# Reading an antibody interface on a CCA-adding enzyme domain

The surface this antibody covers is mostly helical, with charged side chains set among small hydrophobic patches. It belongs to a CCA-adding enzyme C-terminal domain-containing protein from the Rhizobium/Agrobacterium group.

The target: MPKDAERLAALAARLRLSKAETRFLDHFARAPKPAESIKDAVFDRDLYRYGTEGIIAVLKLELASARTRAEDDSGAMARTARLSALLKRAEAFVKPQFPLSGADVLAAGVEPGPRVGKVLKTIEDEWVAASFAADRAKLIARIKDLSGT

The starting Fv: VH: DVQLQESGPSLVKPSQTLSLTCSVTGDSVDKGYWSWIRKFPGNRLEYMGYVYKDGETYYNPSLKSRISITRDTSKNQYYLDLNSVTTEDTATYYCANDDGDYWGQGTLVTVSA VL: DIVLTQSPATLSVTPGNSVSLSCRASQSVGGFLHWYQQKSHESPRLLIKYTWSLASGIPSRFSGSGSGTDFTLSINSVETEDFGMYFCQQDKSYPYTFGGGTKLEIK

Folding the sequences together gives this model.
Amino acid sequence: MPKDAERLAALAARLRLSKAETRFLDHFARAPKPAESIKDAVFDRDLYRYGTEGIIAVLKLELASARTRAEDDSGAMARTARLSALLKRAEAFVKPQFPLSGADVLAAGVEPGPRVGKVLKTIEDEWVAASFAADRAKLIARIKDLSGT
Amino acid sequence: DVQLQESGPSLVKPSQTLSLTCSVTGDSVDKGYWSWIRKFPGNRLEYMGYVYKDGETYYNPSLKSRISITRDTSKNQYYLDLNSVTTEDTATYYCANDDGDYWGQGTLVTVSA
Amino acid sequence: DIVLTQSPATLSVTPGNSVSLSCRASQSVGGFLHWYQQKSHESPRLLIKYTWSLASGIPSRFSGSGSGTDFTLSINSVETEDFGMYFCQQDKSYPYTFGGGTKLEIK
């Protein structure tokens, strides 16, 4: 079933859904549809960025569709197996905890004001892009390089 | 998905006040920093200022005595007022979050007698 | 105010070739240098944050480098959709300022 954020938002308004129900529908509509060839690292970054709930829902629909629309046994098995593996990974995903806060940004030499939040958001994005591999010290060193300290 | 859109007059007479509205959807103007930027003929961009939570503001010193940036959290809008305009204030006006991730479409304002 | 000087003012390139755009600051901005693209009749689009960090959704053919006062935006294998204006911007100090721009056009 194709995702359509406008149609889902209109439906939520007509049905007078709760805030929680509306948030779920929005997350589902905006969740990326994983390519079958997606690398695990890219998939984990999507799970971090978009949350697991919407991606799990998309995978369940794709899996059901794959099982009913297969044109041959080998194609159906390969697609079903990959989708099942991604679903298992999403269901087991534990969101990594970002190891810095605004206090760390200030301590690294960034002046108070709008830049503290901007720097923190960018460092988090870089940490996510590196598949959560950079430790606290490496992230702090990046901030010190920005500020010139 | 965050979207910003400017609205207001496209023509203002000299000495009057230019007033623009930025309507924000997908995020709250009560959170974060919200800015106005303008682009003059000839591609020169100028940062005008921001509004922050609780009405805290920053204004470019070049505009300090003429500029006011305010917000209305109930409408999820923020505003630019630029007093005593001259033809040198003719520009395309943009609203944007201060991070620069989201920009409005821009609105051309011409100051002419 | 910190003045950002971009060069060249105009750069003509055949699609598929690579280019580099220069931005020089009047005083050090540390790593607080960002790059925007603006096509005709469009709003500025953030490309690069903090010297080299790609903004969301920006293709990897864009990259940034430099530090302090000298910065470079590189576009590897220019595509037809890349033609337009490019601005550098600093937020080391408020008011934040923009460079005068480089126009990237088809040769």

Every structure and binding verdict here is computed, not measured. Numbering runs sequentially along each chain, so VH and VL positions may differ from standard antibody numbering. Each candidate is built on the running best, initially the starting Fv, and compared with it.

## VL Y94L

Will VL Y94L let the binder engage the target more strongly? No, less strongly, the prediction says. This CDR-L3 tyrosine rests against target P114 and hydrogen-bonds to target K118. Leucine cannot make that bond, which may matter, but the candidate has no reliable pose to inspect.

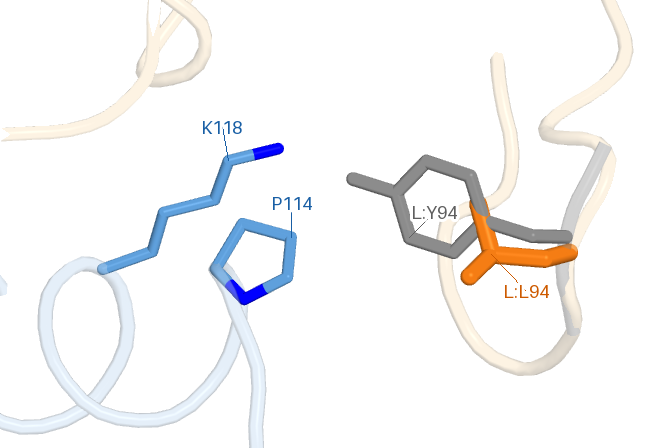
VL Y94L beside target P114 and K118, with the old side chain gray, the new one orange and target residues blue. Only one of the repeated predictions is pictured each time, with dashes for its possible hydrogen bonds; the discussion ignores those that don't recur across predictions.

## VL K92N

Does VL K92N leave binding intact? No, predicted binding falls sharply. In CDR-L3, K92 hydrogen-bonds to target R115 through its backbone, which asparagine also has. The contacts therefore do not explain the loss, and the new complex cannot be placed with confidence.

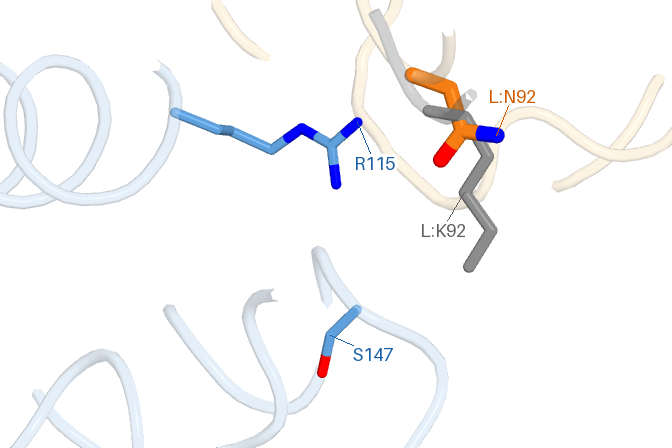
VL K92N with target R115 and S147.

## VH D101E/VL W52R

Should VH D101E/VL W52R go into affinity maturation? No, the pair is predicted to undermine binding. VH D101 forms a salt bridge with target K121, while VL W52 lies against target E126 and R142. Glutamate lengthens the acid, and arginine puts a positive charge near R142. Either could be responsible, and no dependable pose emerges.

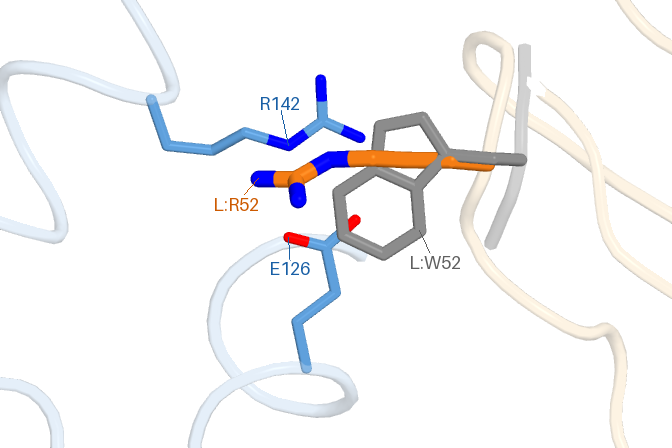
VL W52R with target E126 and R142.

## VL Y94D

Say we engineer VL Y94D into the binder: gain, loss or no real change? A large predicted loss, with the pose left uncertain. An acid might seem a natural partner for target K118, but short aspartate may neither reach it nor cover target P114 as tyrosine does.

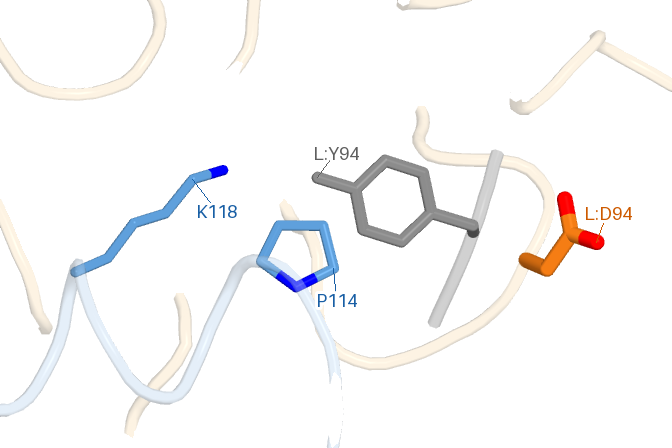
VL Y94D, laid onto the earlier design's pose, with target P114 and K118.

## VH Y33H/VL Y94E

Does VH Y33H/VL Y94E make the binder stick better? No, modelled binding gets worse. Both tyrosines, in CDR-H1 and CDR-L3, lean on target P114. Aromatic rings suit proline's flat face, so more polar replacements may cover it poorly. We have no trustworthy pose and cannot separate the two effects.

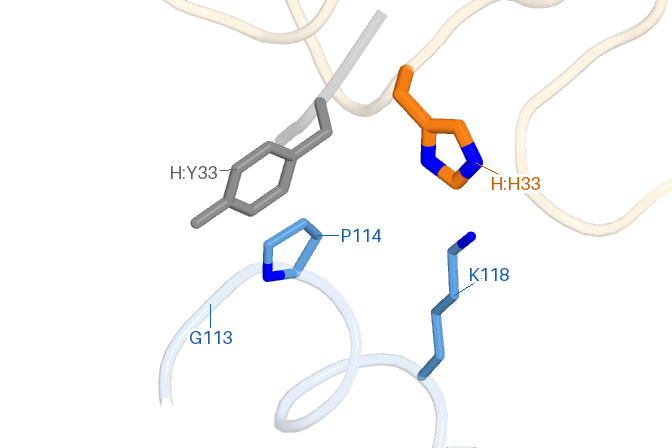
VH Y33H with target G113, P114 and K118.

## VL Y94W

Will VL Y94W strengthen the binder's hold? No, the expected hold is weaker, and the pose is again unresolved. Tryptophan offers a ring for target P114, but is bulkier and lacks tyrosine's hydroxyl for target K118. In this setting, aromatic character alone appears insufficient.

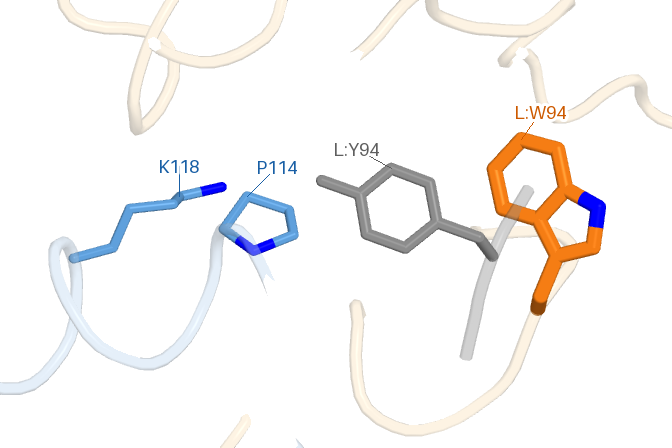
VL Y94W with target P114 and K118.

## VL G30V

Does binding survive VL G30V unharmed? No, the model shows it badly impaired and settles on no pose. This CDR-L1 glycine only grazes target L146, but its neighbor VL G31 makes a backbone-to-backbone hydrogen bond with that residue. A branched side chain may crowd the approach or distort the loop.

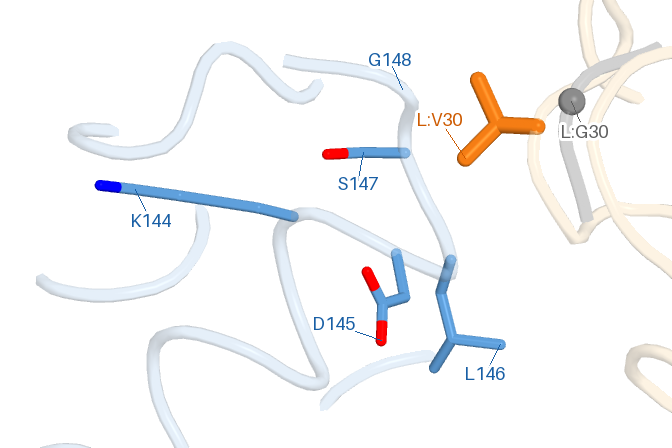
VL G30V with target K144, D145, L146, S147 and G148.

## VL S56W

Is VL S56W worth taking into affinity maturation? Yes, it is predicted to boost binding. The CDR-L2 serine has no lasting contact with the target, whereas tryptophan reaches target R49 and Y50. Its broad ring suits both arginine and tyrosine, and probably helps by extending the interface. This candidate becomes the running best.

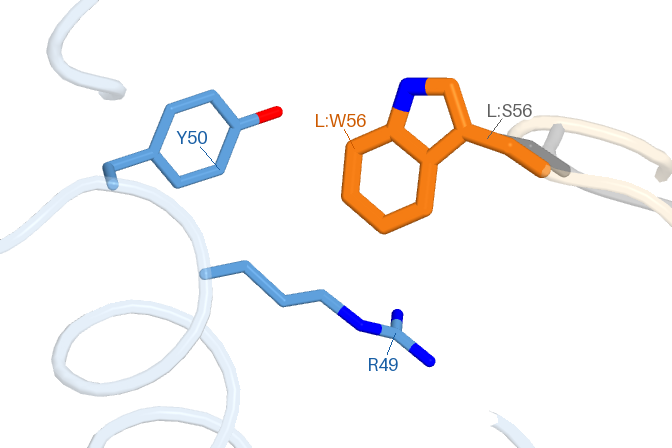
VL S56W with target R49 and Y50.

## VL G31N/Y50F

Suppose we introduce VL G31N/Y50F: which way does binding move? Down, by prediction. N31 still hydrogen-bonds to the backbone of target L146. F50 still touches target K118, V119, T122 and L146, but loses the hydroxyl's bond to the V119 backbone and its own backbone bond to target R142.

The pose also shifts. VH gains contacts with target P112, G113 and G117, but VH D99 and D101 lose their salt bridges to target K121, and VL F32 leaves target L146. Neither substitution can be blamed alone.

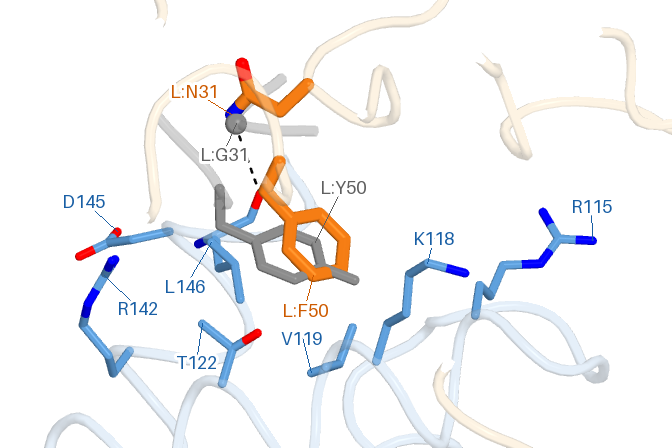
VL G31N/Y50F with target R115, K118, V119, T122, R142, D145 and L146.

## VL F32Y/Y50L

Would VL F32Y/Y50L make the binder stick better? Yes, computed binding improves. In CDR-L1, Y32 stays against target R115 and L146 while giving up S147. In CDR-L2, L50 loses target K118 and the hydrogen bond to V119, yet still nestles against V119, T122 and L146 and keeps the backbone bond to R142. VL S53 gains a hydrogen bond to target R142.

Leucine plausibly suits this largely nonpolar patch, and the old hydroxyl appears dispensable. The credit belongs to the pair, and both substitutions join the running best.

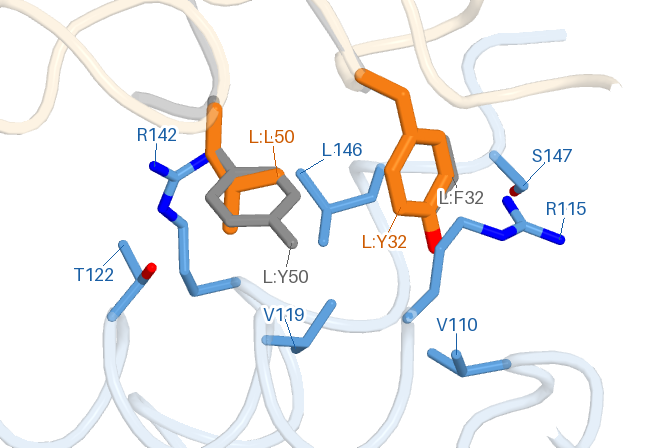
VL F32Y/Y50L with target V110, R115, V119, T122, R142, L146 and S147.

## VL G30S/Y94F

Will VL G30S/Y94F let the binder engage more strongly? No, far less strongly in the model. G30 brushes target L146, S147 and G148, while serine brushes only S147, and the backbone bond from VL G31 to target L146 disappears. Y94, by now touching only target P114, loses that contact as phenylalanine. The broken bond fits the idea that position 30 needs glycine, though this pair does not isolate it.

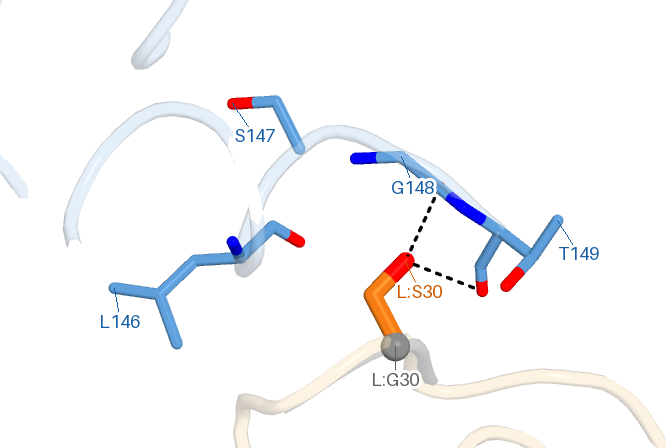
VL G30S with target L146, S147, G148 and T149.

## VL S53N

Does VL S53N preserve binding? No, predicted binding drops steeply, and no convincing pose remains. This CDR-L2 serine sits against target E126 and hydrogen-bonds to both E126 and R142. Asparagine is polar too, but its longer amide may not fit where a small hydroxyl does.

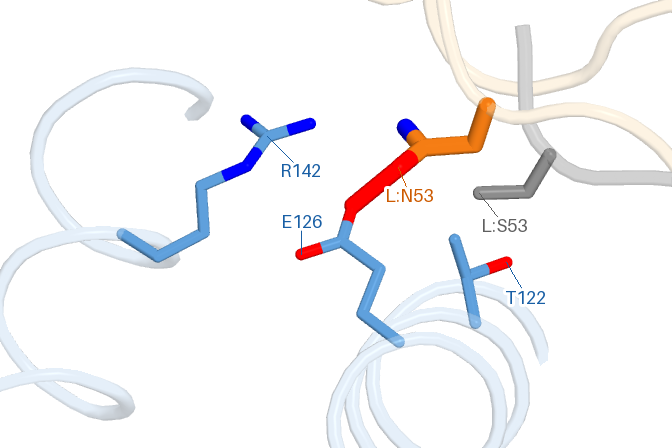
VL S53N with target T122, E126 and R142.

## VH D98F

Should VH D98F go forward to affinity maturation? Yes, it is expected to strengthen binding. The CDR-H3 aspartate touches target K118, making a salt bridge and a backbone hydrogen bond to it. Phenylalanine gives up both bonds but spreads across target P114, R115 and K118, while VL H34 newly touches and hydrogen-bonds to K118.

Lysine and arginine have long hydrocarbon stems, and covering these along with the proline apparently outweighs the lost charge pair. The running best now includes D98F.

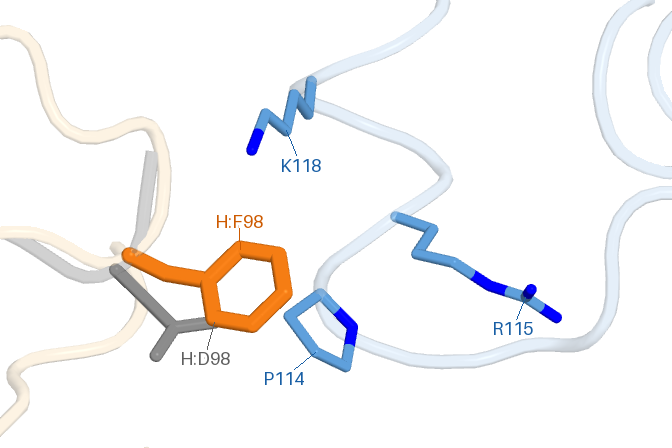
VH D98F with target P114, R115 and K118.

## VL Y94T

Say we now make VL Y94T: gain, loss or no real change? No real change is predicted. In the current complex, neither tyrosine nor threonine keeps steady contact with the target. Position 94 seems to matter less once its contacts are gone, perhaps because VH F98 now covers target P114. The running best keeps tyrosine.

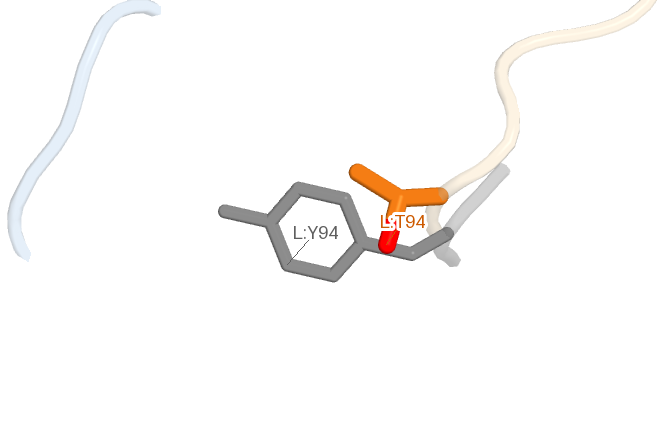
VL Y94T, with no target residue close enough to draw.

## VH Y52W/VL Y94T

Does VH Y52W/VL Y94T tighten the binder's grip? No, modelled binding stays roughly where it is. Neither the CDR-H2 position nor VL 94 engages the target consistently, before or after. A bigger ring presumably offers little without a surface in reach, and neither substitution is kept.

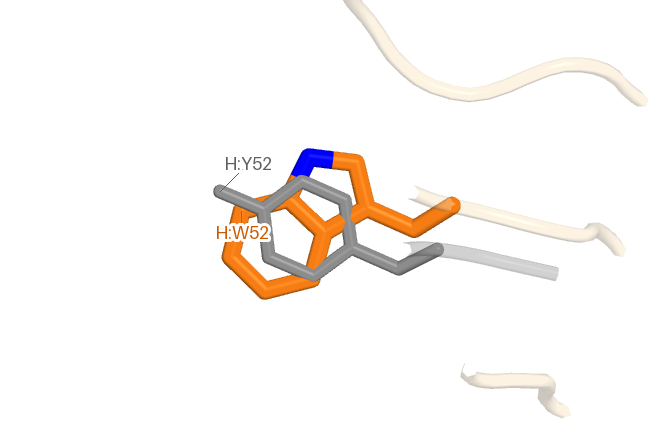
VH Y52W, with no target residue close enough to draw.

## What the target asks of a binder

The best design overall carries VH D98F and VL F32Y/Y50L/S56W. Its interface is confidently modelled, and it is predicted to bind far better than the starting Fv.

Its sequence: VH: DVQLQESGPSLVKPSQTLSLTCSVTGDSVDKGYWSWIRKFPGNRLEYMGYVYKDGETYYNPSLKSRISITRDTSKNQYYLDLNSVTTEDTATYYCANFDGDYWGQGTLVTVSA VL: DIVLTQSPATLSVTPGNSVSLSCRASQSVGGYLHWYQQKSHESPRLLIKLTWSLAWGIPSRFSGSGSGTDFTLSINSVETEDFGMYFCQQDKSYPYTFGGGTKLEIK

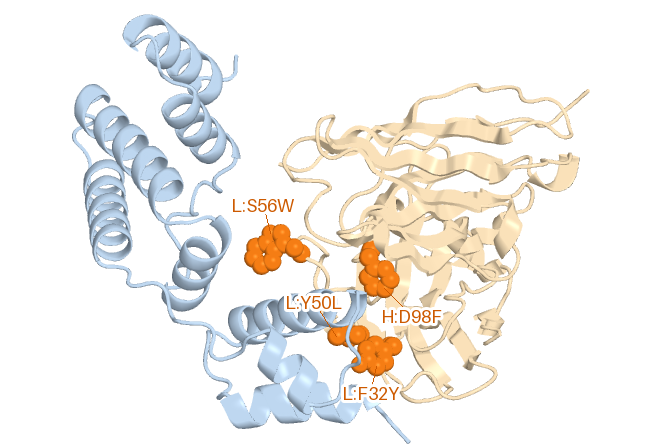
The final complex, with the target pale blue, the binder pale orange and side chains that differ from the start as orange spheres.

The predictions favor aromatic cover over target P114 and R115, supplied by VH Y33, Y50 and F98 and VL Y32. Target K118 keeps polar partners, a salt bridge from VL D91 and a hydrogen bond from VL H34. Hydrophobic VL L50 fits against target V119, T122 and L146, and VL K49 pairs with target D125. Target E126 takes a small hydroxyl from VL S53, with the ring of VL W52 across E126 and R142. A large aromatic at VL 56 extends the interface to target R49 and Y50.

The predictions also favor keeping glycine at VL 30, beside the backbone bond from VL G31 to target L146, and lysine at VL 92, though the reason for the latter is unclear. They argue against asparagine at VL 53 and against replacing VL Y94 while it still contacts the target. Extra bulk that reaches no target surface brings no expected gain.